The starting design is an 87-residue minibinder that lays its first strand alongside a strand of its target, an MBG domain-containing protein from Noviherbaspirillum humi, and rests two helices on the neighbouring sheet.

Target: MMLRFSDLSTSTSAGNSSSVNGDMRMDFNQTAYKKATIVVSGNLMQSKVYRYGVLTRNEQLAAYTYTGSIDGNVSTFSSNFSFTGNVAKLGNGTYVIKTVTPFQVTVPALNPSTGVMTVTATDNTSVRLTAIDATSVKLDVDRNGDGVYDETINTTWTDINSRS

Starting design: MKLTVEDDGEEEEVEVTIDDDGNVYLSSAEGTSPFELEDDDEDNPLALVAALAFAILLDYRDDEDYEDIYRLMRPFFGRRIRIRRRR

Backbone model:
């Protein structure tokens, strides 16, 4: 199944608007009861937000792939993409997101108990996120881009998910 | 607003309208399917894209598949979305 977004836009009486342009492929496959996969992919998804006629958000998702699977109570997922825009705590920029180890979530937990991903900026500074368990997350930080993680931050999924 | 859905070699145009309350309506030659999003992050159009992808996938599947599709897609958009059809 393919979706094509051609100037998918909204507007309000306050002169606020948004638009999305891009494509998205979704490949869903179910092989048995509670055993299914999805692959979501595309080349480019671009979005803009205007407030009172002023461009306040201009974001791009590029070369993106998301893979999700379920097998009974276990969900597994990974994603790889390039994002241009503002990322909370990191600022405006272009970031490459790579899943190193697929994330796993087991019902009834809501958060991954395993998985590793990296977020890399254009200056090669990076953060490696490691799921320790369904509560705990480790962040390793390479502040100067030399390929050596210089700082470790122990946090929680609650802290990660509450960022606004 | 319009998006093109291609499935099994057949194309369909779907008109998307969003009212002042944040309700989403998917309209085609077959009729109108209303969806309600509980997400209040209306300033994030990429989140809207994810919600529309979820809604369209649900419209092509049986209602019994909702929880499986939700579990598959939840990491993609990072929160629970409730979708309801208008009668």
């Amino acid at each position: 199944m393919m979706l094509r977004f051609s100037d998918l836009s909204t507007s309000t009486s306050a002169g606020n608007s948004s638009s999305v342009n891009g494509d998205m492929r979704m490949d869903f496959n179910q092989t048995a009861y509670k055993k299914a996969t999805i692959v979501v992919s595309g080349n480019l998804m671009q979005s803009k937000v205007y407030r009172y006629g002023v461009l306040t958000r201009n974001e791009q998702l590029a070369a993106y792939t998301y893979t999700g699977s379920i097998d009974g109570n276990v969900s597994t997922f990974s994603s790889n993409f390039s994002f241009t825009g503002n990322v909370a705590k990191l600022g405006n920029g272009t970031y490459v997101i790579k899943t190193v180890t697929p994330f796993q979530v087991t019902v009834p937990a809501l958060n991954p108990s395993t998985g590793v991903m990296t977020v890399t900026a254009t200056d090669n500074t990076s953060v490696r996120l490691t799921a320790i368990d369904a509560t705990s997350v480790k962040l390793d930080v390479d502040r100067n881009g030399d390929g050596v993680y210089d700082e470790t931050i122990n946090t929680t999924w609650t802290d990660i998910n509450s960022r606004s | 607003m319009k998006l093109t859905v291609e499935d099994d070699g057949e194309e369909e145009e779907v008109e998307v309208t969003i009212d002042d309350d944040g309700n989403v309506y998917l309209s085609s030659a077959e009729g109108t399917s209303p969806f309600e999003l509980e997400d209040d992050d209306e300033d994030n159009p990429l989140a809207l894209v994810a919600a529309l992808a979820f809604a369209i996938l649900l419209d092509y599947r049986d209602d019994e598949d909702y929880e499986d599709i939700y579990r598959l897609m939840r990491p993609f958009f990072g929160r629970r979305i409730r979708i309801r059809r208008r009668r």

The binder's Thr4 and Glu6 form backbone hydrogen bonds with the target's Arg4 and Met2, while its helices cover a largely hydrophobic patch including the target's Phe5, Val20, Met26 and Phe28. All structures and binding effects here, however believable, are computed rather than measured. Every substitution is made in the binder, starting from the best design so far.

## Variant 1

What comes of threonine in place of Glu6, in the first strand, with glutamine in place of Leu46, in the first helix?

The variant ranks about the same and is set aside. Thr6 keeps the backbone bond, while position 46 trades packing against the target's Met45 and Ser47 for a hydrogen bond to its Glu59, perhaps an even exchange.

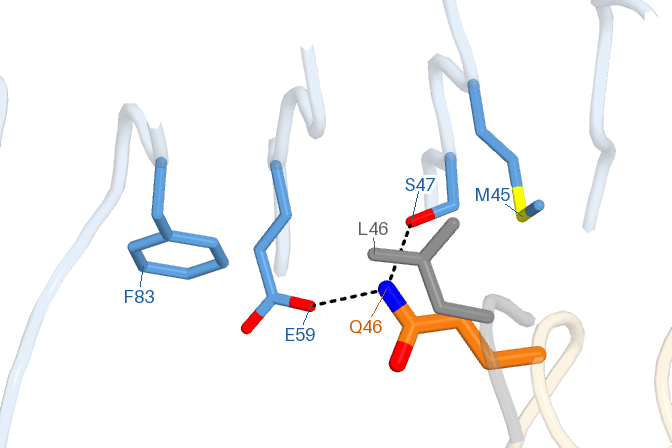
Glutamine in place of Leu46 near the target's Met45, Ser47 and Glu59, with the old side chain gray, the new orange and target residues blue. Throughout, dashed lines are the polar contacts of just the one model drawn; the description keeps to bonds found in a majority of the models.

## Variant 2

How does leucine in place of Glu6 fare alone?

The ranking holds level, so Glu6 stays. Leucine adds side-chain contact with the target's Met2, but the backbone bond, common to all three residues tried, seems to matter more.

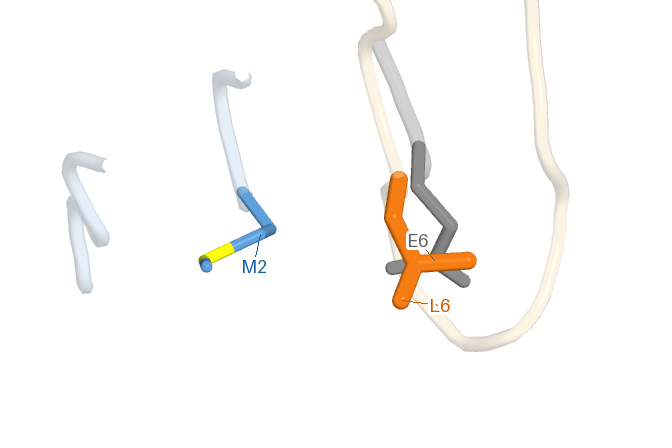
Leucine in place of Glu6, beside the target's Met2.

## Variant 3

What about tryptophan in place of both Glu11, in the second strand, and Pro75, in the second helix?

Again the rank hardly moves, and neither is kept. Trp11 leaves a faint contact with the target's Arg4 for its Met2. Trp75 retains the target's Phe77 but exchanges Tyr66 for Pro112. The extra bulk brings no evident advantage.

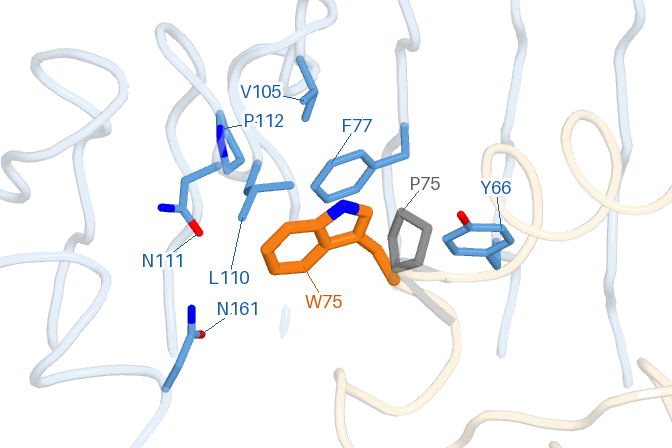
Tryptophan in place of Pro75, near the target's Tyr66, Phe77 and Pro112.

## Variant 4

What follows from tryptophan in place of Met1 and methionine in place of Glu6, both in the first strand?

This variant ranks lower and is dropped. Met1 normally lies against the target's Leu8, Ser9 and Thr10, but no reliable pose now emerges. Since position 6 has tolerated other residues, suspicion falls on the rigid tryptophan ring.

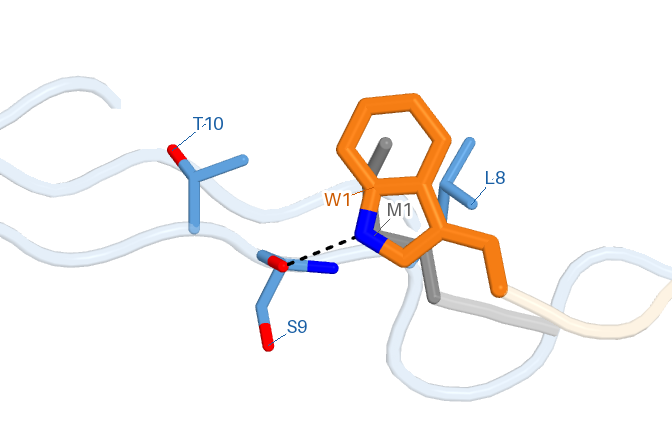
Tryptophan in place of Met1, by the target's Leu8, Ser9 and Thr10.

## Variant 5

Where does isoleucine in place of Leu3, in the first strand, leave the design?

It ranks higher and becomes the best design so far. Ile3 keeps leucine's contact with the target's Phe5 and also reaches the target's Leu3. Isoleucine branches close to the backbone and favors strands, which may explain the fit.

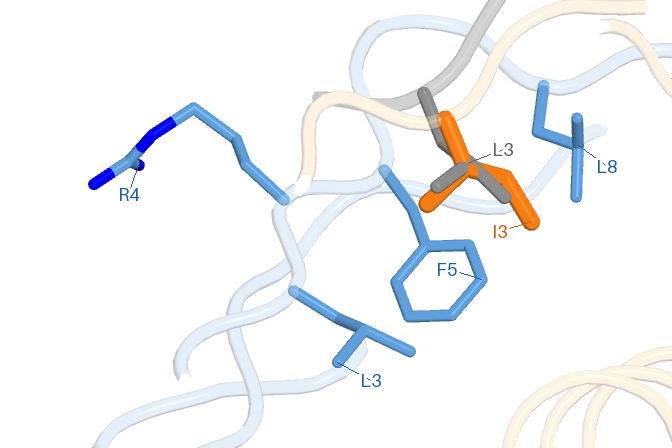
Isoleucine in place of Leu3, near the target's Leu3 and Phe5.

## Variant 6

What happens with methionine in place of Arg61, in a loop, and proline in place of Phe76, in the second helix?

The pair ranks lower and is discarded. Met61 still meets the target's Phe28, but position 76 abandons the target's Met24, Val40 and Tyr66 for Met117. Losing the aromatic ring is a likely cost, and proline may also distort the helix.

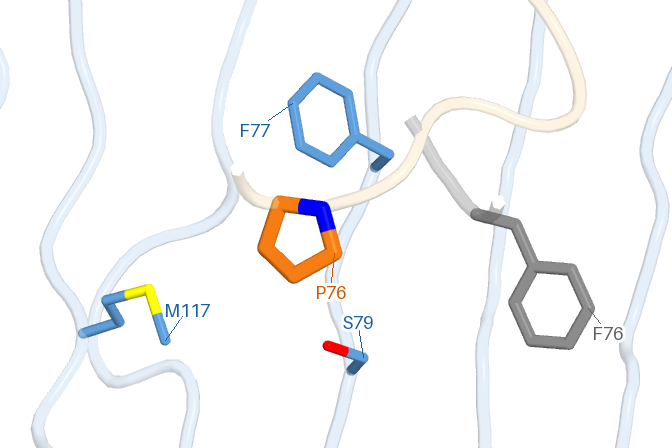
Proline in place of Phe76 near the target's Phe77 and Met117, with the old binder laid onto the new pose.

## Variant 7

How do the helices take tyrosine in place of Pro45, Met73 and Pro75, plus tryptophan in place of Ala53?

The variant ranks far lower and goes no further. The original residues touch target side chains including Val49, Met26, Ile38 and Tyr66; their replacements yield no dependable pose. Four large rings may overcrowd the interface, though none can be singled out.

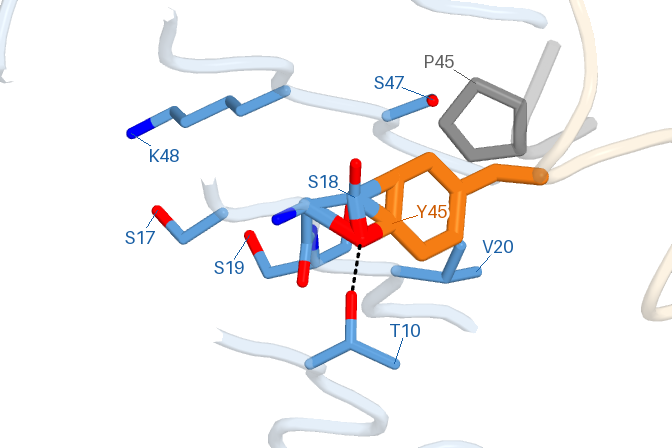
Tyrosine in place of Pro45, near the target's Ser18, Val20 and Ser47.

## Variant 8

What does tyrosine in place of Met1 do alone?

It ranks far lower, so Met1 remains. As with tryptophan, the binder cannot be placed with confidence, suggesting that the site by the target's Leu8 suits a flexible chain better than a ring.

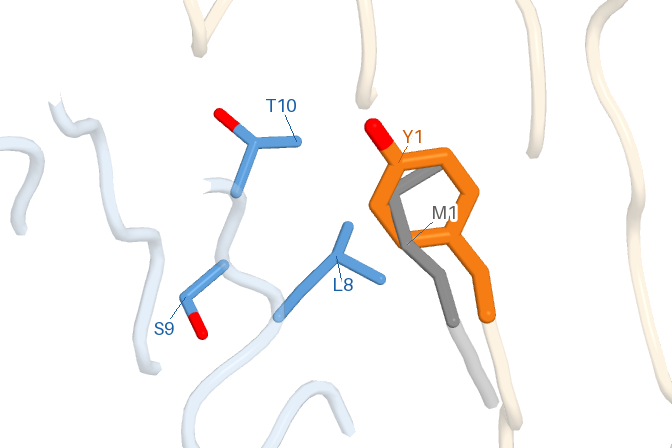
Tyrosine in place of Met1, by the target's Leu8, Ser9 and Thr10.

## Variant 9

And tyrosine in place of Leu52, in the first helix?

This too ranks far lower and is rejected. Leu52 only grazes the target's Leu8, and the variant has no trustworthy pose, so contacts cannot explain the drop. Tyrosine might disturb the binder's own packing.

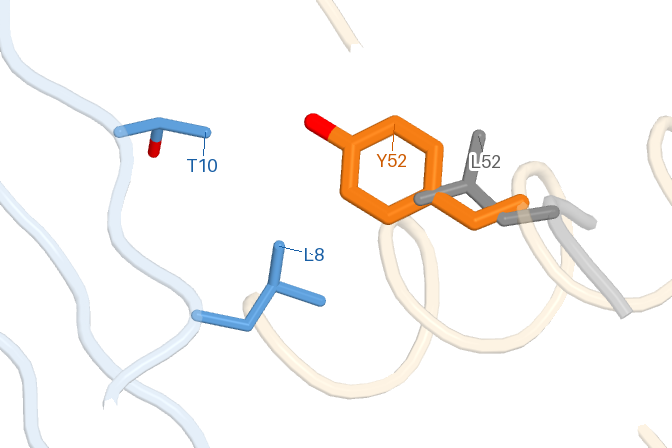
Tyrosine in place of Leu52, near the target's Leu8 and Thr10.

## Variant 10

What results from alanine in place of Val49 and threonine in place of Asp68, one in each helix?

The design ranks higher, and both carry forward. Ala49 keeps the target's Phe5 and Val20 but releases its Met45, while Thr68 gives up a salt bridge to the target's Lys34. Elsewhere, the binder's Ile3 reaches the target's Leu8. Smaller side chains may let the binder settle differently.

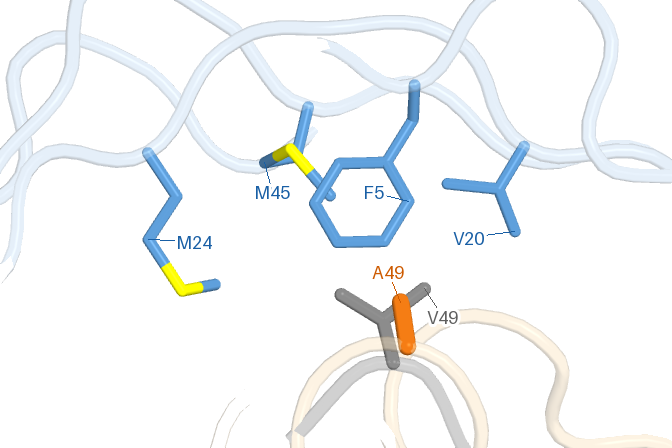
Alanine in place of Val49, among the target's Phe5, Val20 and Met45.

## Variant 11

How does the design respond to tyrosine in place of Asp7, in the first strand, and methionine in place of Pro45, in the first helix?

It ranks higher, and both are kept. Tyr7 touches the target's Met1, as aspartate does, but offers more nonpolar surface. Position 45 shifts from the target's Ser47 and Val49 toward Val20, retaining Ser18. The binder's Asp41 also gains a salt bridge with the target's Arg57. Either substitution could be responsible.

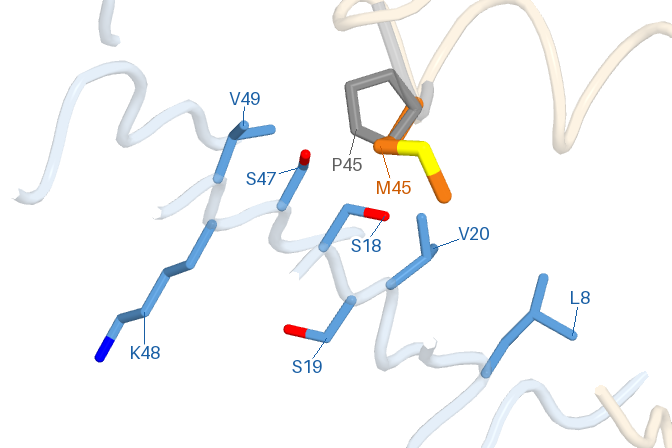
Methionine in place of Pro45, near the target's Ser18 and Val20.

## Variant 12

What of arginine in place of Ala49 and methionine in place of Ala50, in the first helix, with leucine in place of Arg79 and glycine in place of Arg80, in a loop?

The combination ranks far lower and is abandoned, with no credible pose. Arg49 would bring bulk and charge against the target's hydrophobic Phe5, and the loop sheds arginines that hydrogen-bond near the target's Leu110 and Ser162. The cause remains unresolved.

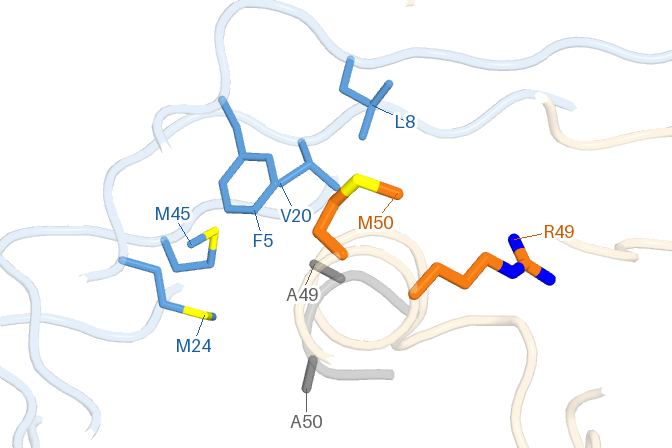
Arginine in place of Ala49 and methionine in place of Ala50, near the target's Phe5, Val20 and Met24.

## Variant 13

What if valine returns in place of Ala49?

The variant ranks far lower, so alanine stays. Valine adds the target's Val20 and Met45 to the existing Phe5 contact, yet the binder's Met73 loses the target's Met26. Even slight extra bulk here may now keep the helices from seating well.

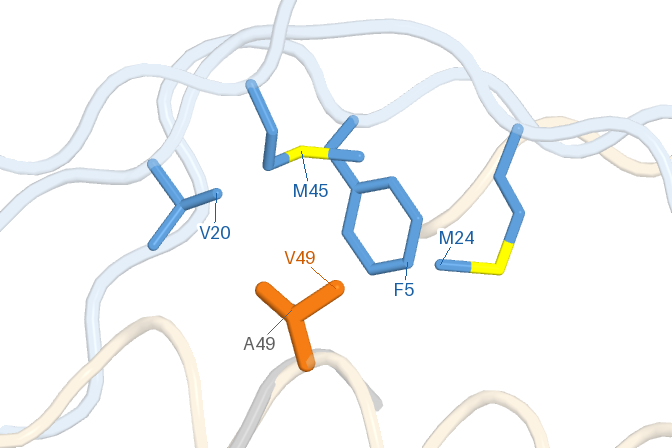
Valine in place of Ala49, among the target's Phe5, Val20 and Met45.

## Variant 14

How does the binder fare with threonine in place of Ser27 (third strand), aspartate in place of Asn44 (loop), tyrosine in place of Asp65 (second helix) and proline in place of Arg79 (loop)?

It ranks higher, and all four are adopted. Position 65 goes from brushing the target's Gln30 to packing against both Gln30 and Phe28, a plausible but unisolated benefit. Thr27 makes no lasting contact, Asp44 sits near the target's like-charged Glu59, and Pro79 keeps the target's Asn161 while losing arginine's hydrogen bonds.

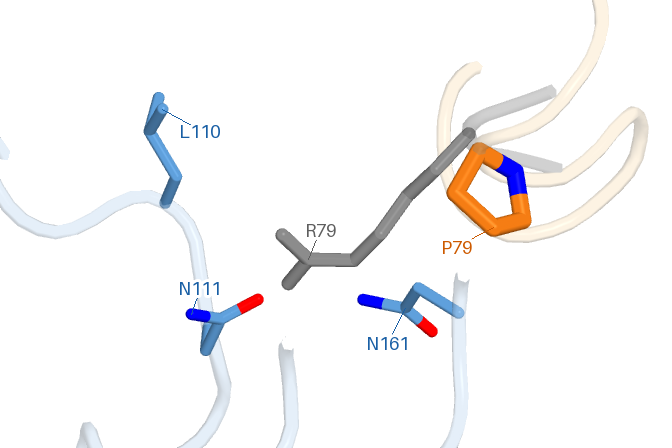
Proline in place of Arg79, near the target's Leu110, Asn111 and Asn161.

## Variant 15

What is the effect of glycine in place of Ala53, in the first helix, and lysine in place of Arg86, near the chain's end?

The ranking is essentially unchanged, and neither is retained. Without alanine's methyl group, position 53 only skims the target's Met24 and Met26, apparently at little cost. Neither residue at position 86 engages the target steadily.

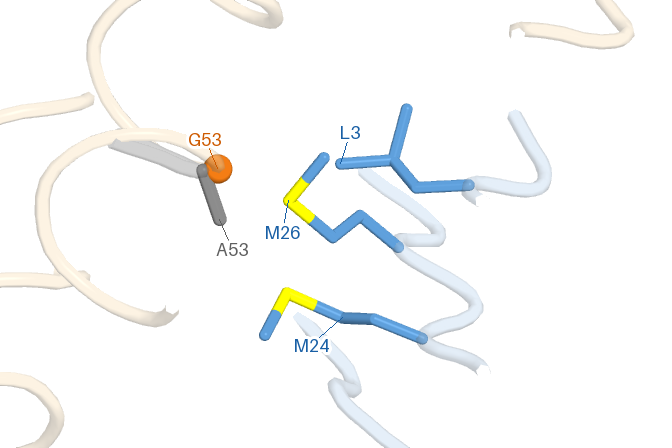
Glycine in place of Ala53, by the target's Leu3, Met24 and Met26.

## Variant 16

What comes of tyrosine in place of Met1 and leucine in place of Thr4, in the first strand, with methionine in place of Ala53 and valine in place of Met73, in the helices?

This variant ranks far lower and is not kept. Its pose is too uncertain to show new contacts. Tyr1 alone has already caused such a drop, though Met53 might also crowd the target's Met24 and Met26.

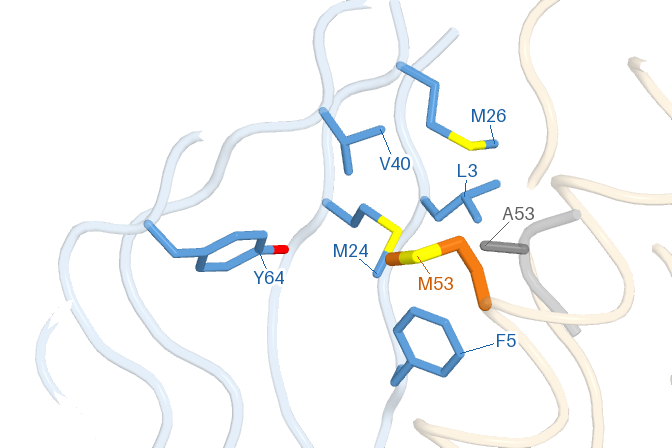
Methionine in place of Ala53 near the target's Met24 and Met26, with the variant laid onto the earlier design's pose.

## What the predictions favor

Variant 14 is the best overall, ranking far higher than the start, with a confidently predicted interface.

Final design: MKITVEYDGEEEEVEVTIDDDGNVYLTSAEGTSPFELEDDDEDDMLALAAALAFAILLDYRDDEYYETIYRLMRPFFGPRIRIRRRR

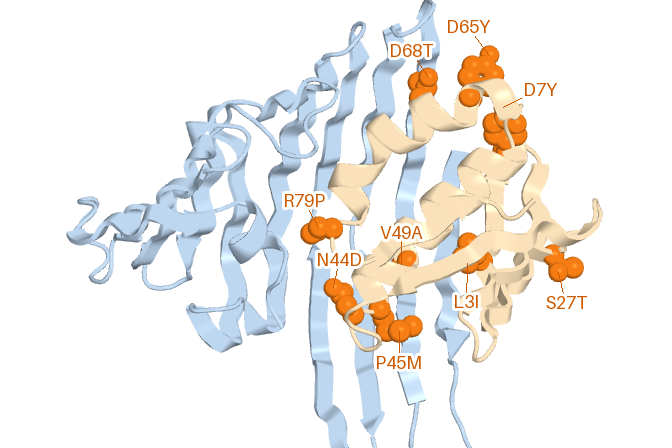
The final complex, with the target pale blue, the binder pale orange and side chains that differ from the start as orange spheres.

The predictions favor a strand paired through the backbone at binder positions 4 and 6, with flexible Met1 against the target's Leu8 and branched Ile3 against its Leu3 and Phe5. In the first helix they favor a small residue at position 49, facing the target's Phe5, while position 53 accepts alanine or glycine.

Larger hydrophobic binder residues complete the modelled interface: Leu72 and Met73 on the target's Ile38, and Phe76 on its Met24, Val40 and Tyr66. The binder's Tyr7, Met45 and Tyr65 also fit, though each arrives with other substitutions. At the rim, the binder's Asp41 and Asp43 pair with the target's Arg57 and Arg51.

The predictions argue against rings at position 1, tyrosine at 52, added bulk at 49 and, less certainly, proline at 76 or large residues at 53. Fit appears to count for more than simply adding contacts.